The site on Txe, a plasmid-encoded bacterial toxin, posed a mixed chemical problem. It offered a β-strand with backbone groups available for hydrogen bonding, next to helices bearing aromatic and aliphatic side chains, with charged residues scattered around both. A binder had to accommodate all of these together.

Target sequence: MIEIFWGDYFKKRYKKWFQKNQNLANIFEMRVTEFSTNPFNPVLKTHSLSGRLSGCWAFRINYKFRIIFRFLDENKTKVQLIDIGSHGEVY

Starting nanobody (VHH): DVQLVESGGGLVQPGGSLRLSCAASGRTSSIYYMGWFRQAPGKEREFVVAISRLGLKLDAVSLEGRFTISRDNAKNTVYLQINSLRPEDTAVYYCASSTRSGIFRFPDPEYVDYWGQGTLVTVSS

Predicted structure:
């Protein structure tokens, strides 16, 4: 499984997101667990980003929300979570 | 309820490694998350790493991946492997567990349900 790292910025973003989205707690945990098992599982729609977010990637929690992340190693076994939110909130 | 017992602390040299253990007993089937916090003298207790029942791992990015959690489900035990030890890693290390879902809430000490008594790691400078 991929090891997930987080820092203070993501912690703040997650707390704000969770306060508004407590009903998604189970789906969120399931998706992050699926991501850690296989980050390229087609369900996640994982893709690289460009422009100001070049070097970052995104995967979807559901139809509305996604997590922005980056890989920390060449073998793609470790990731840092960067941001969470809807399309307009994170891009 | 749940009891947590840490072991493996001690004195190590900078650059060295140490493995801590935390054995859980009691109502262990109620545990969703286990993990480690640490508290250096004069500082607040801080999150190090956690593992879920399903094997999802969460690490503090500030620790640069030097801290690795693993578990042995048969023994209800988690381990903390600490590599490339630095003087600033000197702290009391606490095992922690939660019966609540949501691994990203676990790093807040307020959401920890059970604490071990701690094991001291001293890194000589």
């Amino acid at each position: 499984m991929i090891e997930i790292f987080w820092g203070d910025y993501f912690k703040k973003r997650y707390k704000k997101w969770f306060q508004k989205n407590q009903n998604l707690a189970n789906i969120f945990e399931m998706r992050v667990t699926e991501f850690s098992t296989n980050p390229f599982n087609p369900v996640l729609k994982t893709h690289s980003l460009s422009g100001r977010l070049s070097g970052c990637w995104a995967f979807r929690i559901n139809y509305k929300f996604r997590i922005i992340f980056r890989f920390l190693d060449e073998n793609k076994t470790k990731v840092q979570l960067i941001d969470i939110g809807s399309h307009g909130e994170v891009y | 309820d749940v009891q947590l017992v840490e072991s493996g602390g001690g004195l190590v040299q900078p650059g060295g490694s140490l493995r801590l253990s935390c054995a859980a007993s009691g109502r262990t089937s109620s545990i969703y998350y286990m993990g480690w916090f640490r508290q250096a003298p004069g500082k607040e207790r801080e999150f190090v790493v956690a593992i879920s029942r399903l094997g999802l791992k969460l690490d503090a990015v500030s620790l640069e991946g030097r801290f690795t959690i693993s578990r042995d489900n048969a023994k209800n035990t988690v381990y903390l492997q600490i590599n490339s030890l630095r003087p600033e890693d000197t702290a009391v290390y606490y095992c922690a567990s939660s019966t609540r879902s949501g691994i990203f809430r676990f790093p807040d000490p307020e959401y920890v349900d059970y604490w071990g008594q701690g094991t001291l790691v001293t890194v000589s400078s």

Numbering runs sequentially along each chain, without an antibody scheme. Every verdict on binding came from a computed assessment of a modelled interface, so neither structures nor outcomes were measured. A script chose the edits and applied them to the running best, initially the starting nanobody.

## Mutant 1: P107V

The binder's P107, in CDR3, rested against target W6. Predicted affinity hardly moved with valine there, and the starting design stayed. V107 kept the tryptophan contact, suggesting that another small nonpolar residue could do proline's job. Binder D108 gained a salt bridge to target K15, while binder L54 lost touch with target T33.

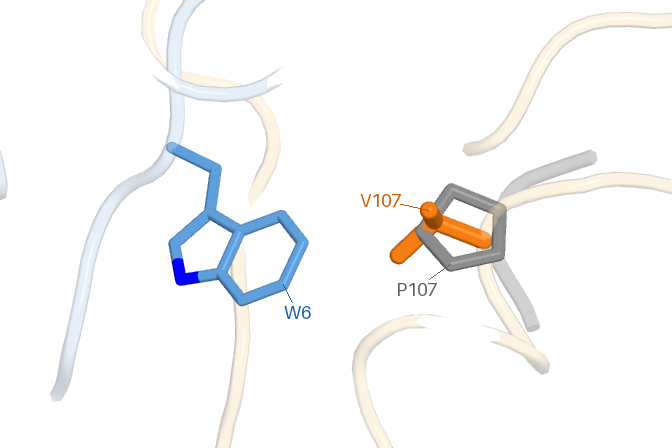
P107V beside target W6, with the old side chain in gray, the new one in orange and target residues in blue. These views use one predicted model apiece and draw its polar contacts as dashes; the text counts only contacts that most of the models share.

## Mutant 2: Y33A, L58I and I103L

In the binder, Y33 (CDR1) had no consistent partner on Txe, L58 (CDR2) lay against target I4 and W6, and the backbone of I103 (CDR3) hydrogen-bonded to target E29. The trio was predicted to diminish binding and was dropped. I58 reached only W6, L103 merely grazed E29, and binder K57 lost its backbone bond to I4. Looser strand pairing may have outweighed new contacts with target K11 and K15, but no edit was isolated.

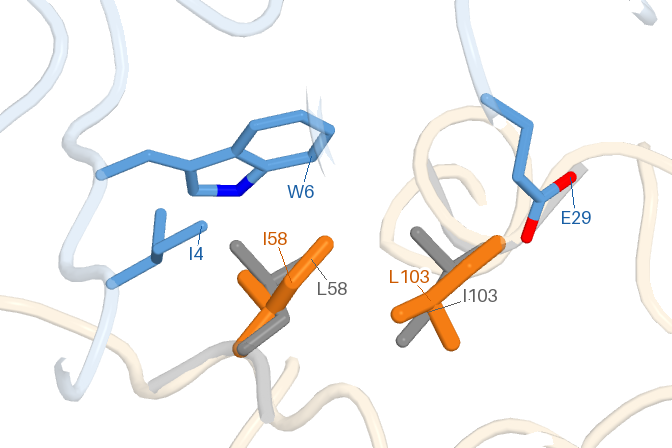
L58I and I103L with target I4, W6 and E29.

## Mutant 3: D59N

The binder's D59, in CDR2, paired its backbone with target I4 and W6 and touched F5 and E3, putting its carboxylate near the like charge of E3. Asparagine was predicted to boost binding, and this became the running best. N59 preserved the pairing and the F5 contact, and its side chain hydrogen-bonded to the I4 backbone. Relief of repulsion was the likely reason, since the amide has nearly the same shape without the charge.

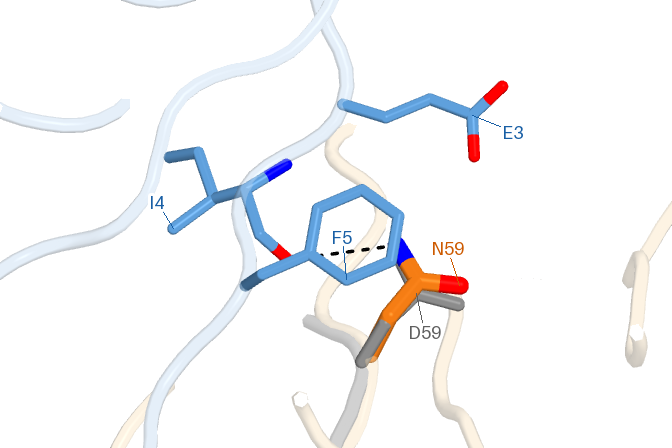
D59N next to target E3, I4 and F5.

## Mutant 4: L54A, N59S and F104D

Binder L54 (CDR2) brushed target M1 and T33, N59 paired with the target strand, and F104 (CDR3) sat among target W6, Y14, F28, V32 and L81. Predicted affinity was roughly level, so the running best stood.

A54 remained peripheral, and S59 kept the pairing while hydrogen-bonding to E3. D104 touched only W6 and Y14, forming a hydrogen bond with the latter. Binder I103 now met W6 and F28, and Y32 bonded to target E29, although binder R105 and P107 lost their contacts. This rearrangement may have compensated for the missing ring, so the result did not show that aspartate alone was harmless.

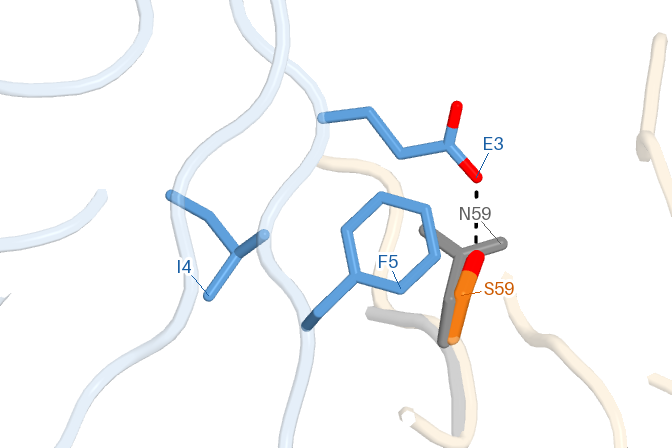
N59S with target E3, I4 and F5.

## Mutant 5: L58Q, S101E and P107E

Binder L58 covered target I4 and W6, S101 (CDR3) skimmed target N26 and E29, and P107 leaned on W6. The combination was predicted to destabilize the complex severely and was discarded. The nanobody shifted: Q58 had no lasting contact, and binder K57 and N59 lost their bonds to I4. E101 met N26 and E107 formed a salt bridge with target K11, apparently a poor exchange for strand pairing and nonpolar cover over W6.

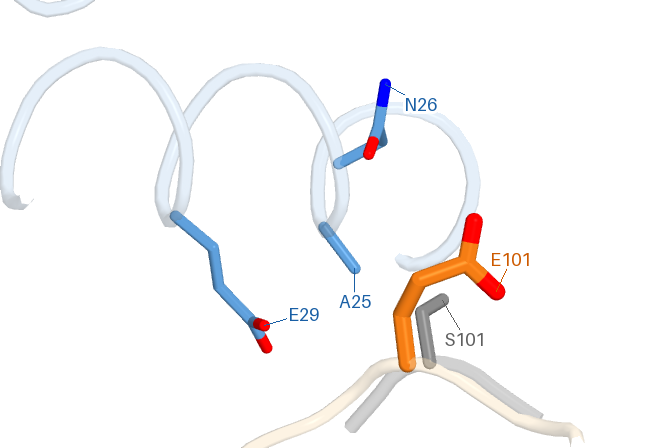
S101E near target A25, N26 and E29, with the old binder laid onto the new pose.

## Mutant 6: Y32P, N59R and F104Y

Binder Y32 (CDR1) lightly touched target E29, N59 lay along the target strand, and F104 occupied the hydrophobic pocket around target W6 and F28. Predicted affinity fell sharply, and the mutant was set aside. No reliable binding arrangement emerged, leaving no new contacts to interpret. A backbone-restricting proline, a bulky arginine or an added hydroxyl could each have contributed.

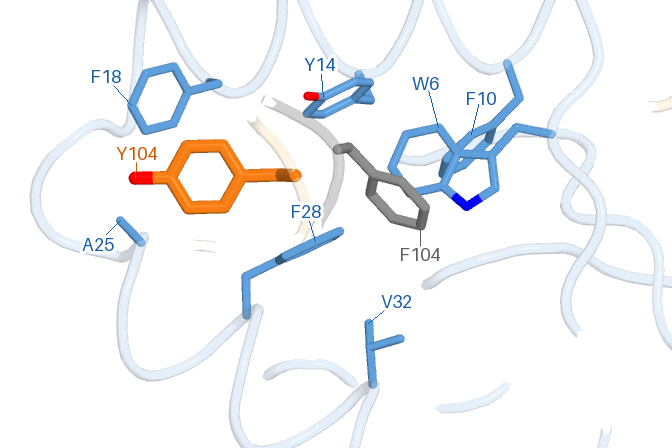
F104Y among target W6, F10, Y14, F18, A25, F28 and V32.

## Mutant 7: N59G

Besides its backbone pairing, binder N59 touched target F5 and offered a side-chain hydrogen bond to I4. The glycine version was expected to be a stronger binder and took over as the running best. G59 retained only the backbone bonds to I4 and W6, while binder L58 picked up F5. The amide's bond was evidently dispensable. Glycine, also uncharged, may have let the strands settle together more comfortably.

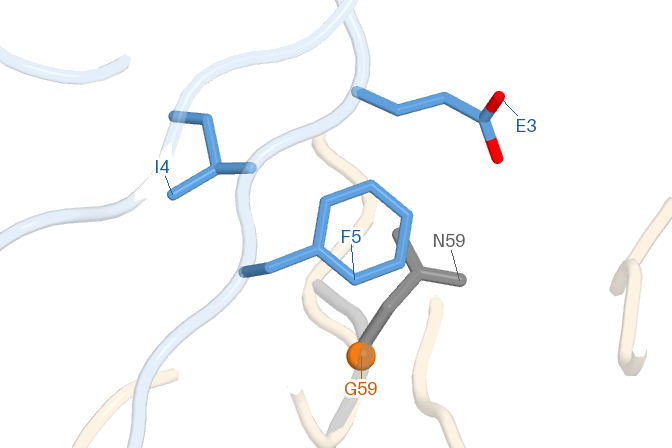
N59G alongside target E3, I4 and F5.

## Mutant 8: L58F

Binder L58 now contacted target I4, F5 and W6. Phenylalanine left predicted binding essentially unchanged and was not kept. F58 held I4 and W6, binder E64 picked up F5, and binder L56 moved from target V32 to I4. The surface seemed to accept a larger hydrocarbon side chain without rewarding it.

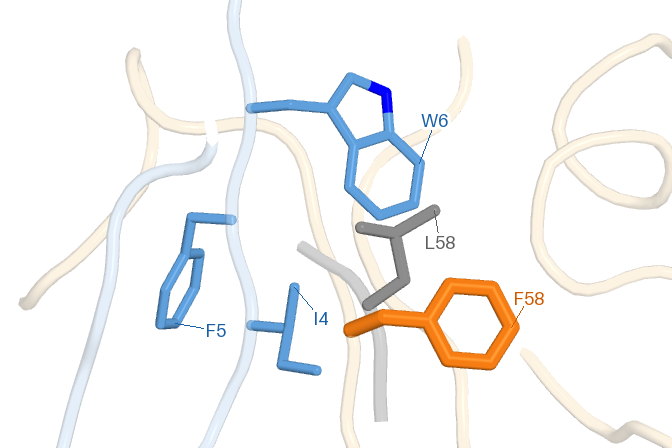
L58F against target I4, F5 and W6.

## Mutant 9: S52N

The binder's S52, in CDR2, made no regular contact with Txe. Asparagine was predicted to destabilize the complex, so serine stayed. N52 hydrogen-bonded to target E29, but binder L58 lost target F5 and binder F104 lost target V32. The new polar contact may have come at the expense of the nonpolar fit.

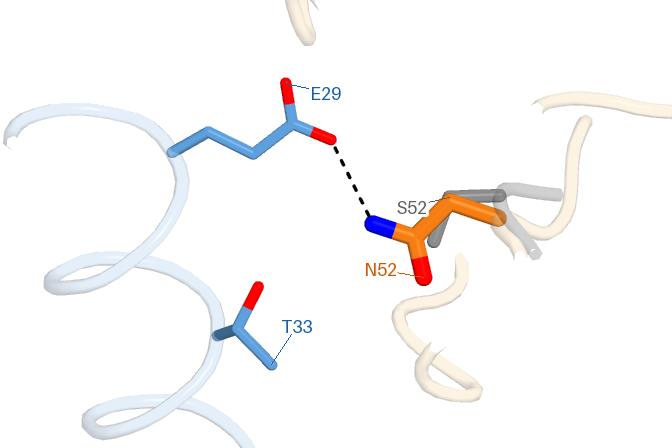
S52N near target E29 and T33.

## Mutant 10: L54K

Binder L54 had only glancing contact with target M1 and T33. Lysine made no appreciable difference to predicted affinity, and the running best was retained. K54 just reached M1, as might be expected of a rim position where a charge could remain in water.

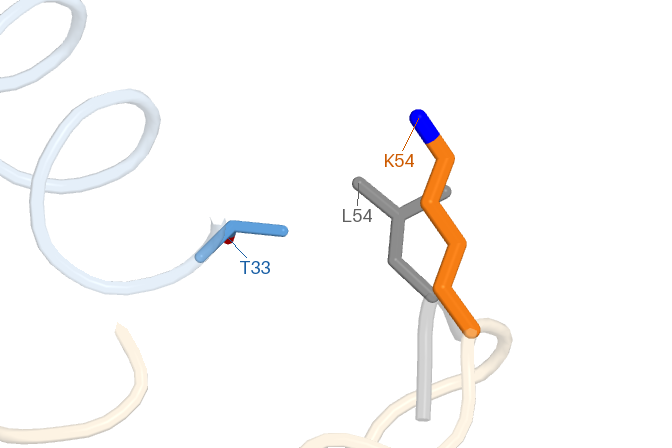
L54K near target T33.

## Mutant 11: Y33V, L54K and T99L

Neither binder Y33 nor T99 (CDR3) consistently touched the target, and L54 skirted target M1 and T33. Predicted affinity rose, and all three edits entered the running best. V33 and L99 also stayed clear of Txe, and K54 only brushed M1, so the contacts did not explain the gain. Because L54K alone had been neutral, the other edits may have helped by shaping the loops, though their effects were not separated.

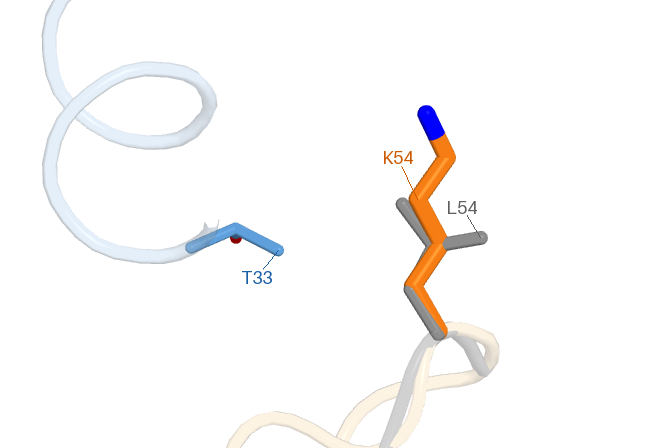
L54K, one of this mutant's edits, beside target T33.

## Mutant 12: K54R

Binder K54 made slight contact with target M1. The arginine variant was expected to be neither a stronger nor a weaker binder, and lysine remained. R54 skimmed target M1, M30 and T33, probably too lightly to matter.

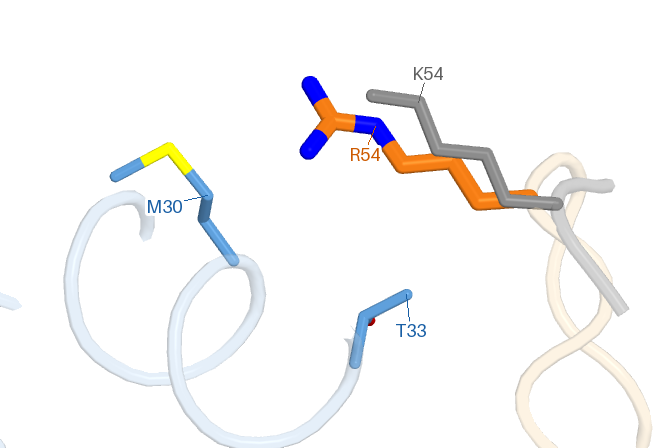
K54R with target M30 and T33.

## Mutant 13: K57A

The binder's K57, in CDR2, formed a backbone hydrogen bond with target I4. With alanine, the predicted stability of the complex held about steady, and the edit was not adopted. A57 only grazed I4, while binder Y32 came against target E29. The lysine side chain, and even this outer part of the pairing, appeared expendable.

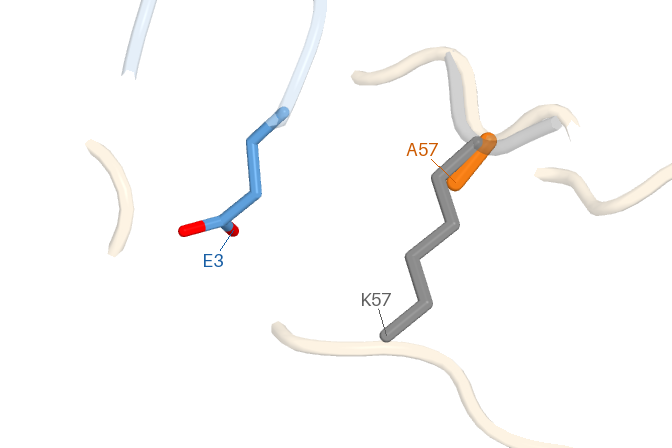
K57A near target E3.

## Mutant 14: L58Y

In the running best, binder L58 lay over target I4 and W6. Tyrosine was predicted to diminish binding greatly and was rejected. Y58 kept I4 but lost W6, despite contacts gained by binder Y32 and L56. Since phenylalanine had been tolerated in an earlier background, the hydroxyl was the likelier problem. It may have been too long or too polar for this spot.

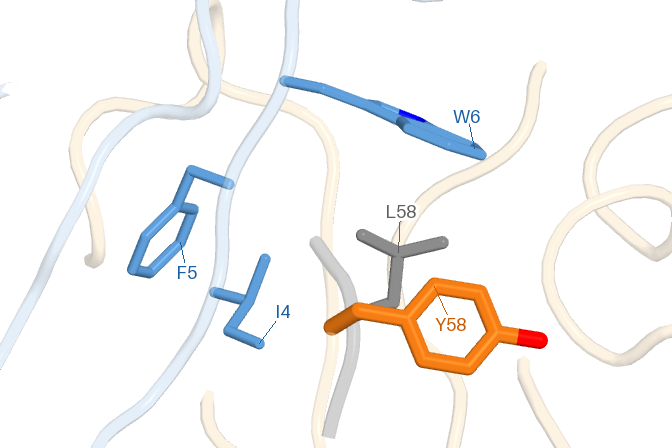
L58Y with target I4, F5 and W6.

## Mutant 15: G59D, R105L and P107V

Binder G59 paired with target I4 and W6, R105 (CDR3) rested on target F18, and P107 touched W6. This mutant was expected to be a much weaker binder and went no further. D59 kept the pairing but again placed a negative charge near target E3. L105 contacted target Y14 and F18, and V107 met W6 and K11. Earlier single edits made aspartate a reasonable suspect and valine a less likely one, while R105L was never tested alone.

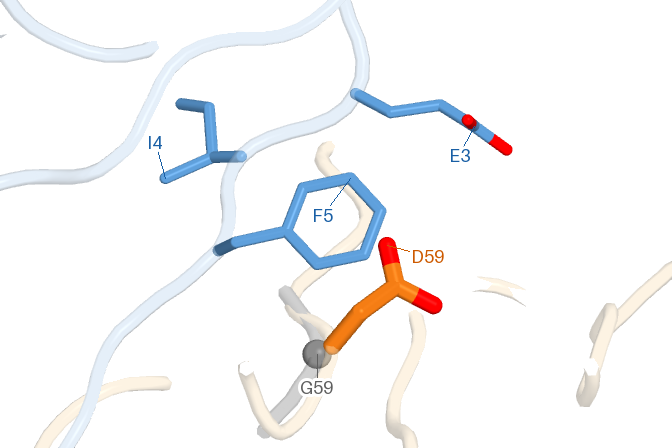
G59D beside target E3, I4 and F5.

## Mutant 16: F104Y

Binder F104 nestled among target W6, Y14, F28, V32 and L81. Predicted affinity dropped steeply with tyrosine, so phenylalanine stayed. Y104 lost L81, and binder L56 lost V32, although the CDR3 backbone gained bonds to target E29 and K11. The aspartate in mutant 4 had touched only W6 and Y14, whereas this ring still lay against F28 and V32. The likely cost was therefore forcing a hydroxyl into a snug, nonpolar space.

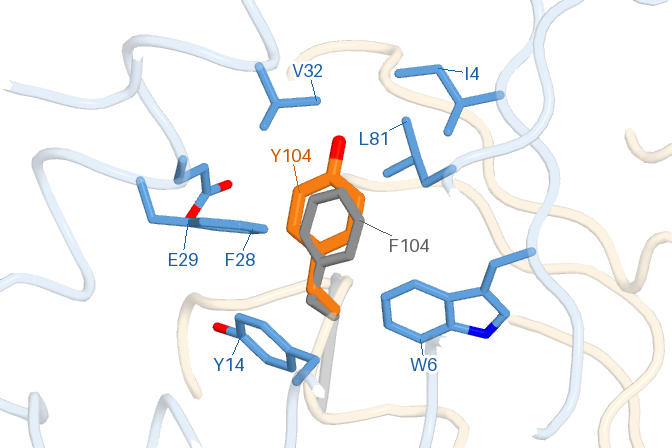
F104Y surrounded by target I4, W6, Y14, F28, E29, V32 and L81.

## Mutant 17: G59S, F104Y and R105N

Binder G59 ran along the target strand, F104 filled the pocket, and R105 lay on target F18. Together the edits were predicted to destabilize the complex heavily, and none was kept. S59 maintained the pairing and touched target F5, and N105 still reached F18. Y104 again missed target L81, and binder L56 again left target V32. F104Y could have accounted for the loss, leaving the other edits hard to judge.

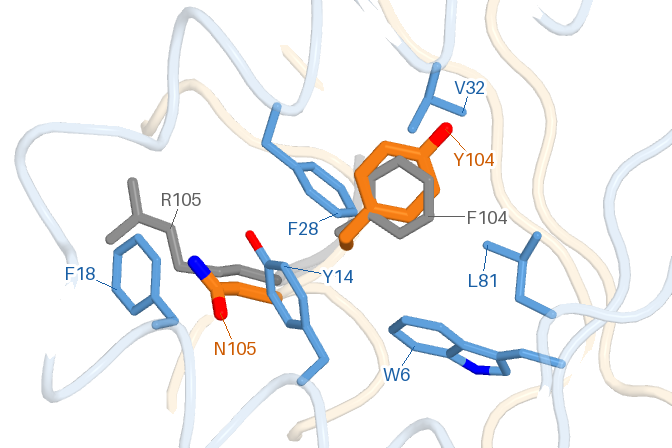
F104Y and R105N with target W6, Y14, F18, F28, V32 and L81.

## Mutant 18: K54L

Binder K54 sat just within reach of target M1. Restoring leucine left predicted affinity about where it was, and the running best kept lysine. L54 brushed target M1 and T33, and binder Y32 bonded to target E29. This supported the inference that lysine had contributed little to mutant 11.

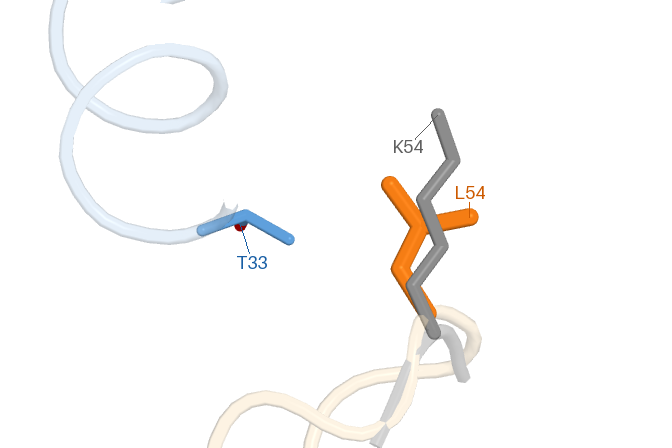
K54L close to target T33.

## Mutant 19: P107A

Binder P107 lay against target W6. Alanine was predicted neither to boost nor to diminish binding noticeably, so proline remained. A107 still touched W6, suggesting, as valine had, that a modest nonpolar contact was enough.

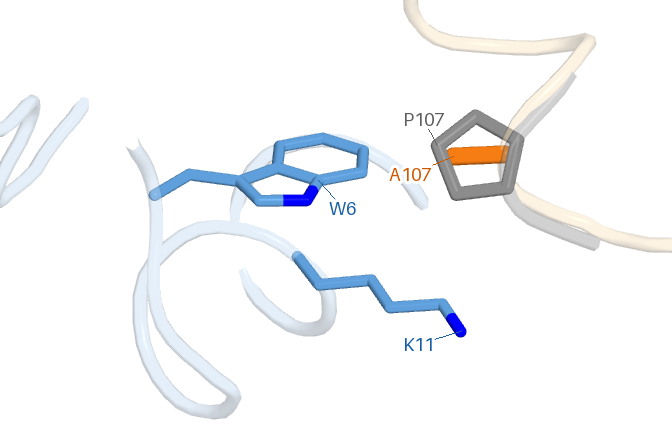
P107A near target W6 and K11.

## The resulting design

The overall best was mutant 11, carrying Y33V, L54K, D59G and T99L relative to the start. It was expected to be a much stronger binder than the starting nanobody, and its interface was modelled with confidence.

Final sequence: DVQLVESGGGLVQPGGSLRLSCAASGRTSSIYVMGWFRQAPGKEREFVVAISRKGLKLGAVSLEGRFTISRDNAKNTVYLQINSLRPEDTAVYYCASSLRSGIFRFPDPEYVDYWGQGTLVTVSS

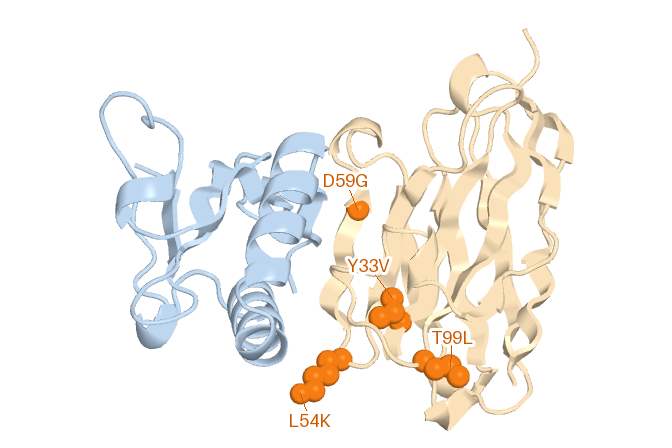
The whole final complex, with the target in pale blue, the binder in pale orange and side chains that differ from the start as orange spheres.

The predictions favored backbone pairing with target I4 and W6, through binder K57, G59 and framework V61, which also contacted target F5 and Q80. Position 59 did best uncharged and small, with glycine ahead of asparagine and asparagine ahead of aspartate.

Around that pairing, they favored hydrocarbon side chains: leucine or phenylalanine at binder position 58 over target I4 and W6, and phenylalanine at 104 in the pocket of target W6, Y14, F28, V32 and L81. Binder L56 on target V32 and R105 on target F18 completed the interface, though neither was varied alone. Proline, valine or alanine served at binder position 107, position 54 was permissive, and the V33 and L99 pair was worth keeping despite its unexplained benefit.

The predictions argued against an acidic side chain near target E3, tyrosine at binder position 58 or 104, and gaining peripheral hydrogen bonds or salt bridges at the cost of the nonpolar core.